The target is a DNA-binding transcriptional regulator of the LysR family from Actinomycetes, possibly a single domain of it.

Target sequence: MHELTTASQLAKLRAEELDVGLVRHPCDTVGLESSEVVHRRLGVVLPAGHRAAGQEVVRLRSLDGSPLVIFPREMAPRLYDHMLEACRDNGFLPGAIRHARNPHFVHGLVMSGLGAHLNEEPYDELPAGLVWRPIDEPWLTWSTSAVWLPVQGGEVATAFAAAALAGLREVGHA

Starting minibinder sequence: RPRRMRRLLRSPSGSEYPVDLEIFVDDDGYTLFRLTMTDPDGDTWSLVTALDSPPYASLRRRRAR

Predicted structure:
Amino acid sequence: MHELTTASQLAKLRAEELDVGLVRHPCDTVGLESSEVVHRRLGVVLPAGHRAAGQEVVRLRSLDGSPLVIFPREMAPRLYDHMLEACRDNGFLPGAIRHARNPHFVHGLVMSGLGAHLNEEPYDELPAGLVWRPIDEPWLTWSTSAVWLPVQGGEVATAFAAAALAGLREVGHA
Amino acid sequence: RPRRMRRLLRSPSGSEYPVDLEIFVDDDGYTLFRLTMTDPDGDTWSLVTALDSPPYASLRRRRAR
Repeated sequence: MHELTTASQLAKLRAEELDVGLVRHPCDTVGLESSEVVHRRLGVVLPAGHRAAGQEVVRLRSLDGSPLVIFPREMAPRLYDHMLEACRDNGFLPGAIRHARNPHFVHGLVMSGLGAHLNEEPYDELPAGLVWRPIDEPWLTWSTSAVWLPVQGGEVATAFAAAALAGLREVGHA
Repeated sequence: RPRRMRRLLRSPSGSEYPVDLEIFVDDDGYTLFRLTMTDPDGDTWSLVTALDSPPYASLRRRRAR
């Protein structure tokens, strides 16, 4: 299975090599049609020994100076910049930035570096020694929509996009 | 633990689209969301995305050939 990043999906949609994309905002959607947006609130994955791990809800400023583990910028450049800007504007200046995309590697970097990783609540158990805590900035979300070229927006593609978004709304709800 | 749901989508034109949705964790630790739909012509549409990795989605229409 080839990984299709937001950046690569946008490129493939414009080249007519993809019928419908599922992308996270902010991203460049010039010339594309899009669905409504599904928002999922973020939290932070921390080592259990991190100074902020004892808080039930973590403010971004409580992470100040911690290493940040985040996906590589080329996967979604505008989302990447948005995430770093949100951290900075809310009092969290990362002490180091580490890039990883594989969840196992992300968890290893968080554990070994006493770092922080921003993500939605995990669907499955985290490895021993890691915890997830919601952040106190409710506007910082994974914000996802379906996108397509207007010429490719037929009934079937539109129905499929609607089904995908309905499924995303139900994910993570017990 | 995998979670699976089946639904029947109805278009404005009255066409019915069986939809199968699955959520699972793969061997690399990605939480994947898979959606499969069959259109009235018998073509299969599929999407797989990683919910815990921000820019990961794939939508393919698969024909019989």

All structures and binding outcomes here come from computation, and none has been measured.

## Variant 1: P55G

Problem: The binder's loop residue P55 rests against the target's M75 and A76 and shares a backbone hydrogen bond with its T6. How does P55G change affinity?

Solution: It probably raises it, and P55G becomes the current lead. G55 only grazes the target's L4 and T5, but the binder's P54 and Y56 gain backbone hydrogen bonds to the target's T6 and L4. Glycine's flexibility may let the loop settle along this segment.

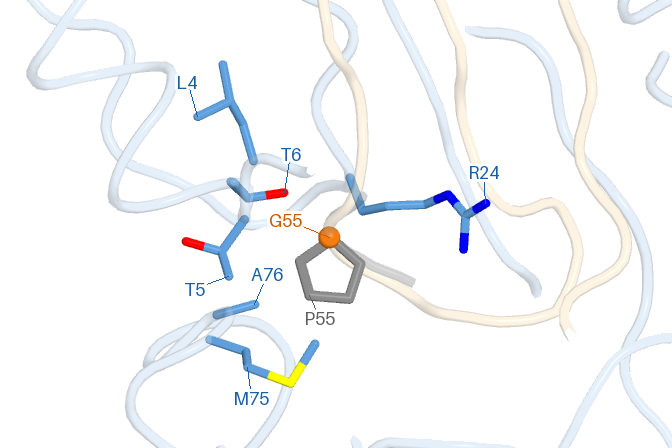
P55G near the target's L4, T6, M75 and A76, with the old side chain gray, the new one orange and target residues blue. The close-ups each come from a single predicted structure, whose polar contacts are dashed; only those that persist from model to model count as bonds in the text.

## Variant 2: G29I/Y30S

Problem: In the binder's third strand, G29 skims the target's P103 and H104, while Y30 lies against N102 and P103 and hydrogen-bonds to the backbone of R101 and N102. Does G29I/Y30S bind more tightly than the current lead?

Solution: No, predicted binding is weaker. Both new residues make only faint contact. Losing tyrosine's ring and hydrogen bonds is a plausible cause, though replacing glycine could also strain the strand.

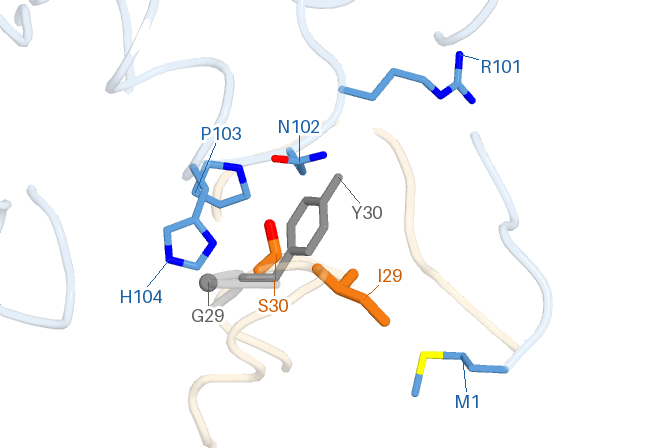
G29I/Y30S beside the target's R101, N102, P103 and H104.

## Variant 3: V25T/D28E

Problem: The binder's V25, in strand two, contacts the target's D124, and its loop residue D28 brushes N102, P103 and H104. Will V25T/D28E let it engage the target more strongly?

Solution: No, less strongly in the model. T25 hydrogen-bonds to the target's D124 and E28 stays peripheral, while the binder's M5 and L51 lose contact with the target's E170 and Y123. The new bond may not repay that lost packing.

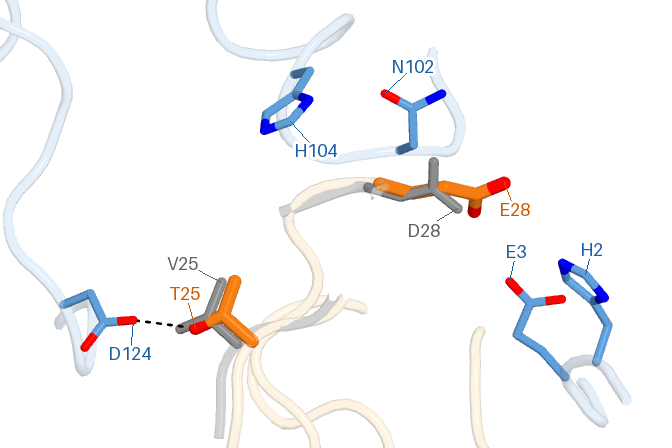
V25T/D28E with the target's N102, H104 and D124.

## Variant 4: R7K/T31L

Problem: The binder's R7, in strand one, forms a salt bridge with the target's E170, and T31, in strand three, meets its Y123. Is R7K/T31L likely to harm binding?

Solution: Yes, the prediction is that it does. K7 keeps the bridge and L31 still meets Y123, but the binder's D27, Y30 and L51 lose contacts with the target's H104, N102 and Y123. The mutations may shift the sheet, though neither can be singled out.

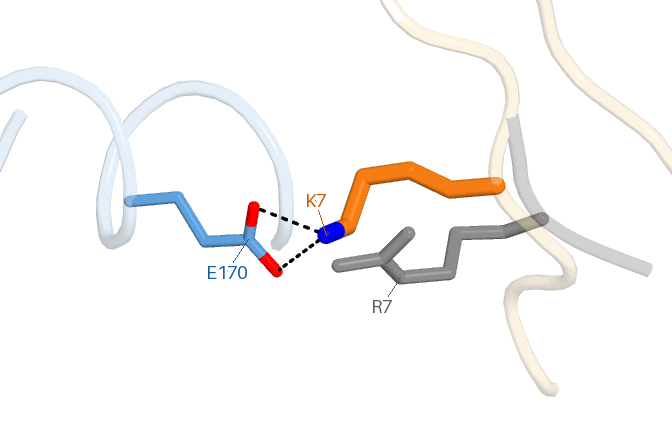
R7K next to the target's E170.

## Variant 5: D28N

Problem: The binder's D28 sits at the fringe of the target's N102, P103 and H104. Does D28N reduce affinity?

Solution: No, computed affinity seems steady, and the current lead stays. N28 is just as loosely engaged, suggesting that the charge here matters little. Backbone hydrogen bonds lost from the binder's S53, P54 and Y56 carry no evident cost.

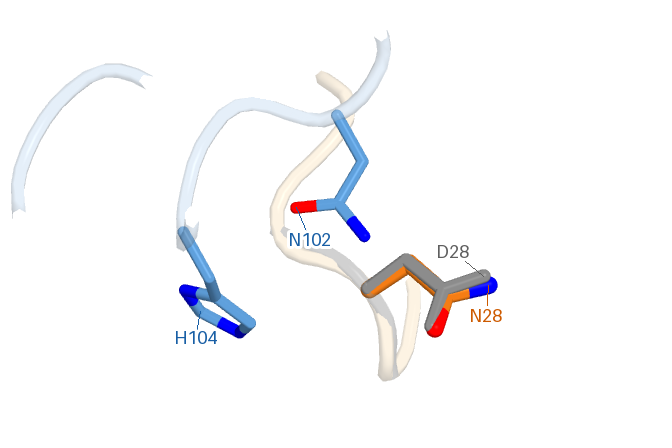
D28N near the target's N102 and H104.

## Variant 6: I23A/A57L

Problem: The binder's I23, in strand two, leans on the target's V171, and its loop residue A57 pairs backbones with the target's L4. What verdict does I23A/A57L earn?

Solution: Unfavourable, as predicted binding goes down. L57 adds packing against the target's L4 and A23 contacts Y123 and V171, but the binder's L51 loses Y123. Shrinking isoleucine may leave this nonpolar patch underfilled, though the contacts do not settle the cause.

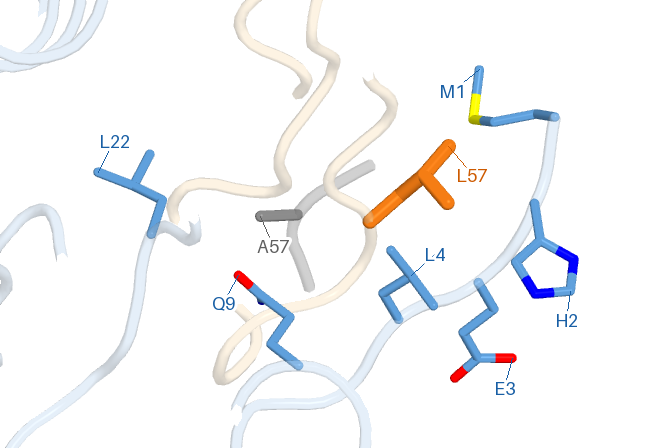
A57L among the target's M1, E3, L4 and L22.

## Variant 7: R7F

Problem: The binder's R7 pairs its charge with E170 on a target helix. How does R7F change affinity?

Solution: It probably raises it, and R7F joins the current lead. F7 gives up the salt bridge to lie on the target's A166, and the binder's L9 gains contact with A162. Small alanines leave room for a flat ring, and covering them may be worth more than an exposed charge pair.

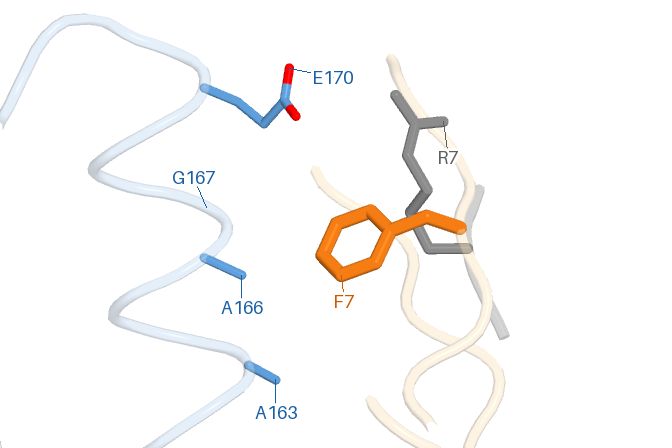
R7F with the target's A163, A166, G167 and E170.

## Variant 8: L47M/D52N

Problem: The binder's L47, in strand four, nestles against the target's L22 and F160, and its loop residue D52 has a backbone hydrogen bond to N119. Does L47M/D52N bind more tightly than the current lead?

Solution: Yes, it is predicted to, and both mutations are carried forward. M47 keeps leucine's partners and also reaches the target's A164, as does the binder's F33. N52 retains the backbone bond. Flexible methionine may fill the space better, or removing a charge near the target's E120 may help.

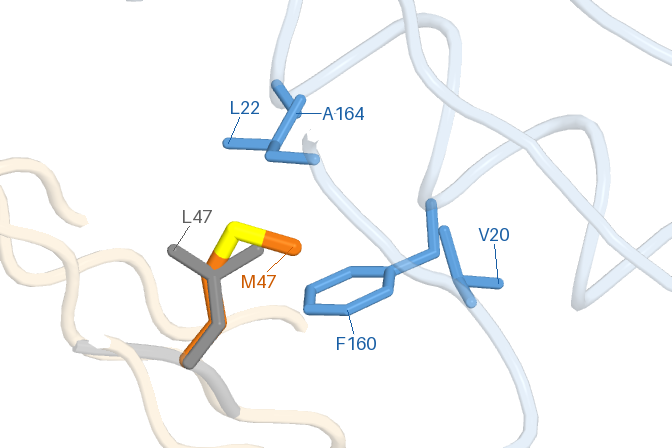
L47M among the target's V20, L22, F160 and A164.

## Variant 9: N52S

Problem: The binder's N52 holds the target's N119 through a backbone hydrogen bond. Will N52S let it engage the target more strongly?

Solution: No, about as strongly in the model, so N52 stays. S52 keeps that bond and adds one to the target's E120, while the binder's D28 loses its bond to H104. The changes may offset each other.

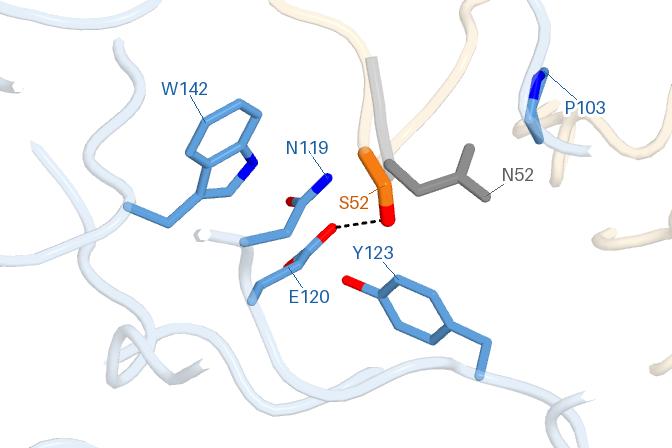
N52S near the target's N119, E120 and Y123.

## Variant 10: R3H/A57E

Problem: The binder's R3, in strand one, has no lasting target contact, while A57 touches the target's L4 and pairs with its backbone. Is R3H/A57E likely to harm binding?

Solution: No, the predicted effect is neutral, and the pair is not kept. H3 finds the target's Y123, and E57 trades L4 for the target's M1. These edge contacts may be too exposed to add much.

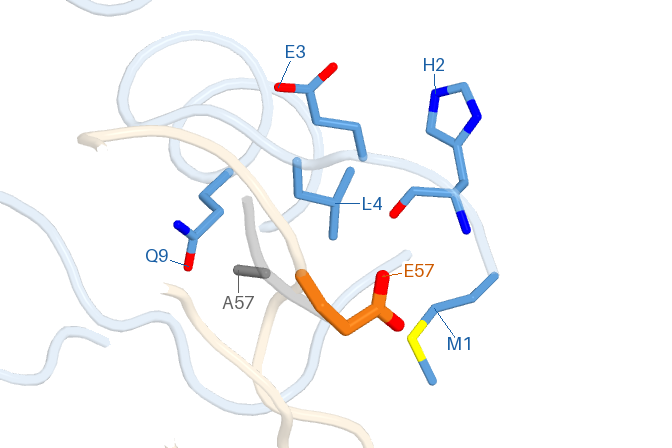
A57E beside the target's M1, H2, E3 and L4.

## Variant 11: L35F

Problem: The binder's L35, in strand three, fits against the target's helical F160, A163 and A164. Does L35F reduce affinity?

Solution: Yes, computed affinity seems to decrease. F35 keeps the same partners, but the binder's F33 and M47 both lose the target's A164. The larger ring probably crowds its neighbours off the helix.

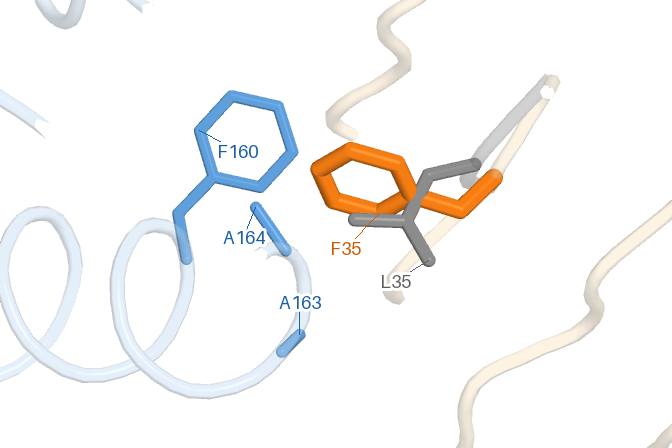
L35F against the target's F160, A163 and A164.

## Variant 12: D28S/P54V

Problem: The binder's D28 contacts the target's N102 and pairs backbones with H104, while its loop residue P54 sits on F71 and A76. What verdict does D28S/P54V earn?

Solution: Neutral, with predicted binding flat and the current lead unchanged. S28 keeps the backbone bond. V54 additionally reaches the target's M75, L79 and W142 and bonds to the T6 backbone. The contacts do not explain why this brings no gain.

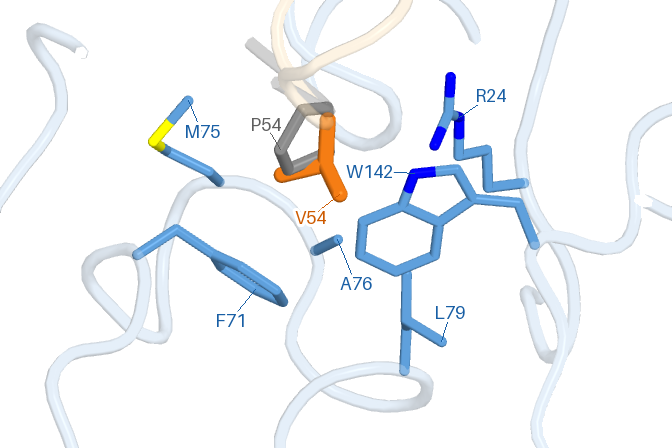
P54V among the target's F71, M75, A76, L79 and W142.

## Variant 13: V19E/L35I

Problem: The binder's V19, in strand two, touches the target's A163, and L35 covers F160, A163 and A164. How does V19E/L35I change affinity?

Solution: It probably lowers it sharply, although both positions keep their partners. E19 puts a charge against nonpolar surface, where shedding water is likely costly. Isoleucine's different branching may also fit poorly, and the two effects cannot be separated.

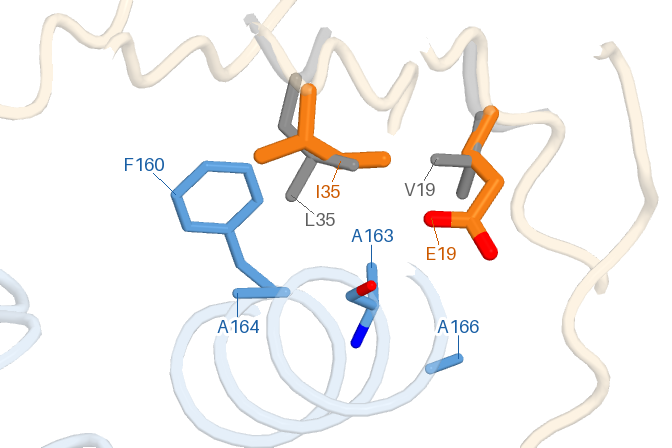
V19E/L35I with the target's F160, A163, A164 and A166.

## Variant 14: Y56F

Problem: The binder's loop residue Y56 lies against the target's M1. Does Y56F bind more tightly than the current lead?

Solution: No, predicted binding is essentially unchanged, and Y56 stays. F56 instead contacts the target's Q9 and L22 and pairs backbones with L4. The hydroxyl appears dispensable.

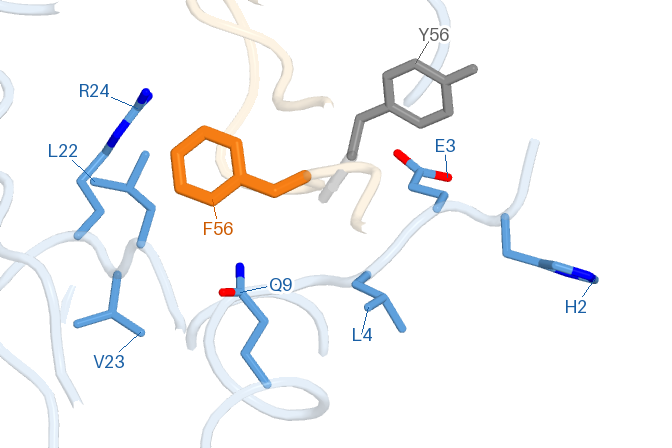
Y56F near the target's L4, Q9 and L22.

## Variant 15: S46K

Problem: The binder's S46, in strand four, only grazes the target's F160. Will S46K let it engage the target more strongly?

Solution: No, about as strongly in the model, and it is not adopted. K46 is equally remote. Side chains alternate faces along a strand, so with the binder's W45 and M47 facing the target, this one probably points away.

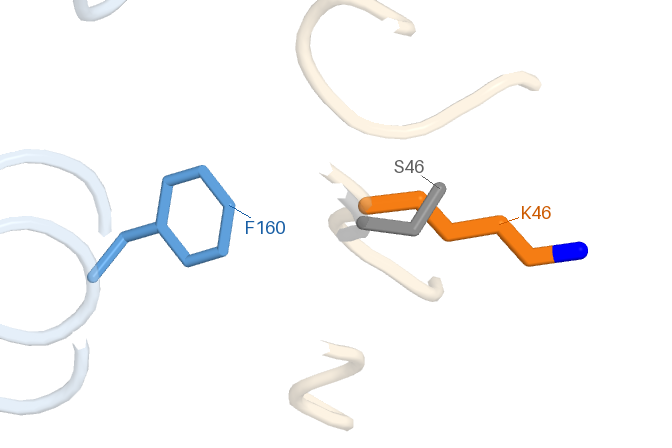
S46K and the target's F160.

## Variant 16: R1L/L59E

Problem: In the binder's terminal loops, R1 brushes the target's D124 and L59 rests on its L18. Is R1L/L59E likely to harm binding?

Solution: No, it is predicted to be beneficial, and both mutations enter the current lead. L1 settles on the target's Y123, E59 only skims its L4, and the binder's R61 gains contact with the target's D19. Leucine against an aromatic ring or a repositioned tail could explain the gain.

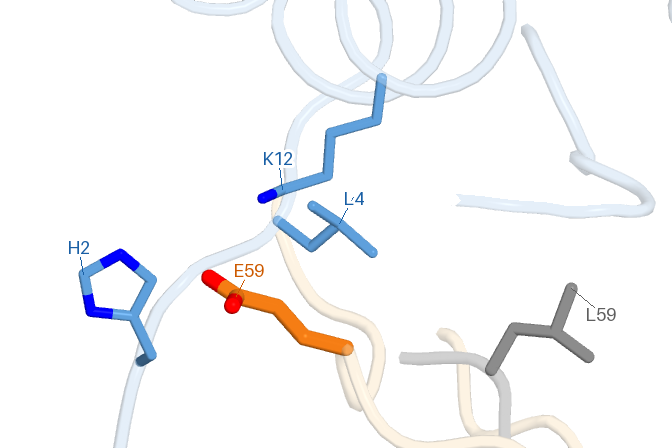
L59E near the target's H2, L4 and K12, with the old binder laid onto the new pose.

## Variant 17: S15G/L51Y

Problem: The binder's S15, in strand two, hydrogen-bonds to the target's E155, while its loop residue L51 touches Y123 and has a backbone bond to R24. Does S15G/L51Y reduce affinity?

Solution: Yes, computed affinity seems to fall steeply. G15 loses the hydrogen bond. Y51 adds contacts with the target's E120 and V171, but the binder's D28 lets go of the target's N102 and H104. Glycine may loosen the strand, or bulky tyrosine may displace the sheet.

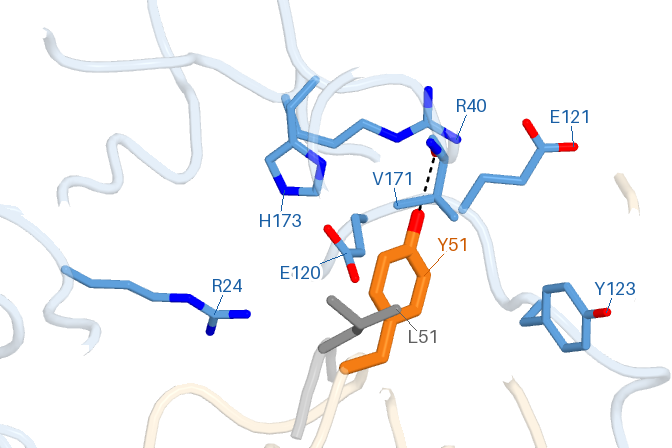
L51Y among the target's R24, E120, Y123 and V171.

## Variant 18: F33A/L35D

Problem: In the binder's third strand, F33 covers the target's A164, G167 and L168, and L35 covers F160, A163 and A164. What verdict does F33A/L35D earn?

Solution: Strongly unfavourable, as predicted binding drops far. A33 makes no lasting contact and D35 hardly reaches the helix. Together they probably hollow out the hydrophobic centre of the interface and leave a charge in it.

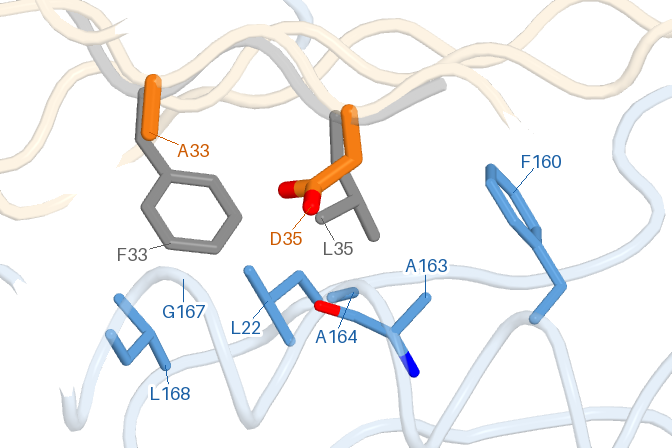
F33A/L35D with the target's F160, A163, A164, G167 and L168.

## The overall best design

The best design carries R1L/R7F/L47M/D52N/P55G/L59E. It is predicted to bind far better than the starting minibinder, with a confidently modelled interface.

Final sequence: LPRRMRFLLRSPSGSEYPVDLEIFVDDDGYTLFRLTMTDPDGDTWSMVTALNSPGYASERRRRAR

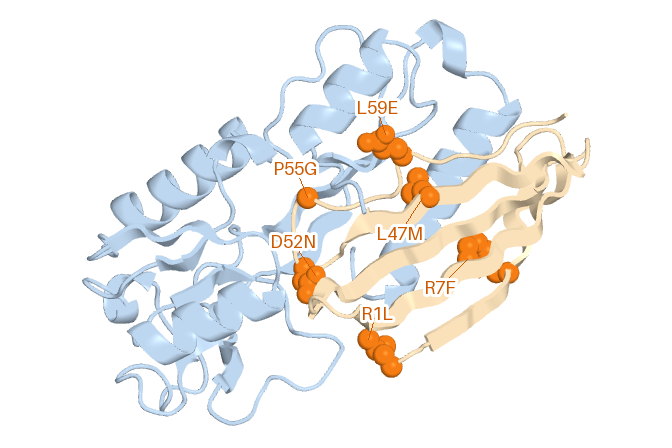
The whole final complex, with the target pale blue, the binder pale orange and the side chains that differ from the start as orange spheres.

## What this target wants

The predictions favor a nonpolar sheet covering the target's helix from V156 to V171. The binder's F33, L35 and M47 form the centre, surrounded by L9, V19, L21, I23, M37 and W45. Shape seems to matter, since every variant replacing L35 is predicted to bind more weakly. At binder position 7, an aromatic ring over the target's A166 is preferred to a salt bridge.

Polar contacts line the edges of the model. The binder's S11, S13, S15 and Y17 offer hydroxyls to the target's E155, Y30 bonds to the target's R101 backbone, and binder residues 50 to 56 make backbone hydrogen bonds to the target's R24, N119, T6 and L4. Glycine is favored over proline at binder position 55, while positions 28, 46, 52 and 56 tolerate at least some substitution.

The predictions argue against charges facing the nonpolar helix, extra bulk at binder position 35, and trimming its Y30, F33, I23 or S15, although only the case against bulk rests on a single mutation. Added contacts alone do not reliably improve predicted binding, particularly when neighbouring residues lose theirs.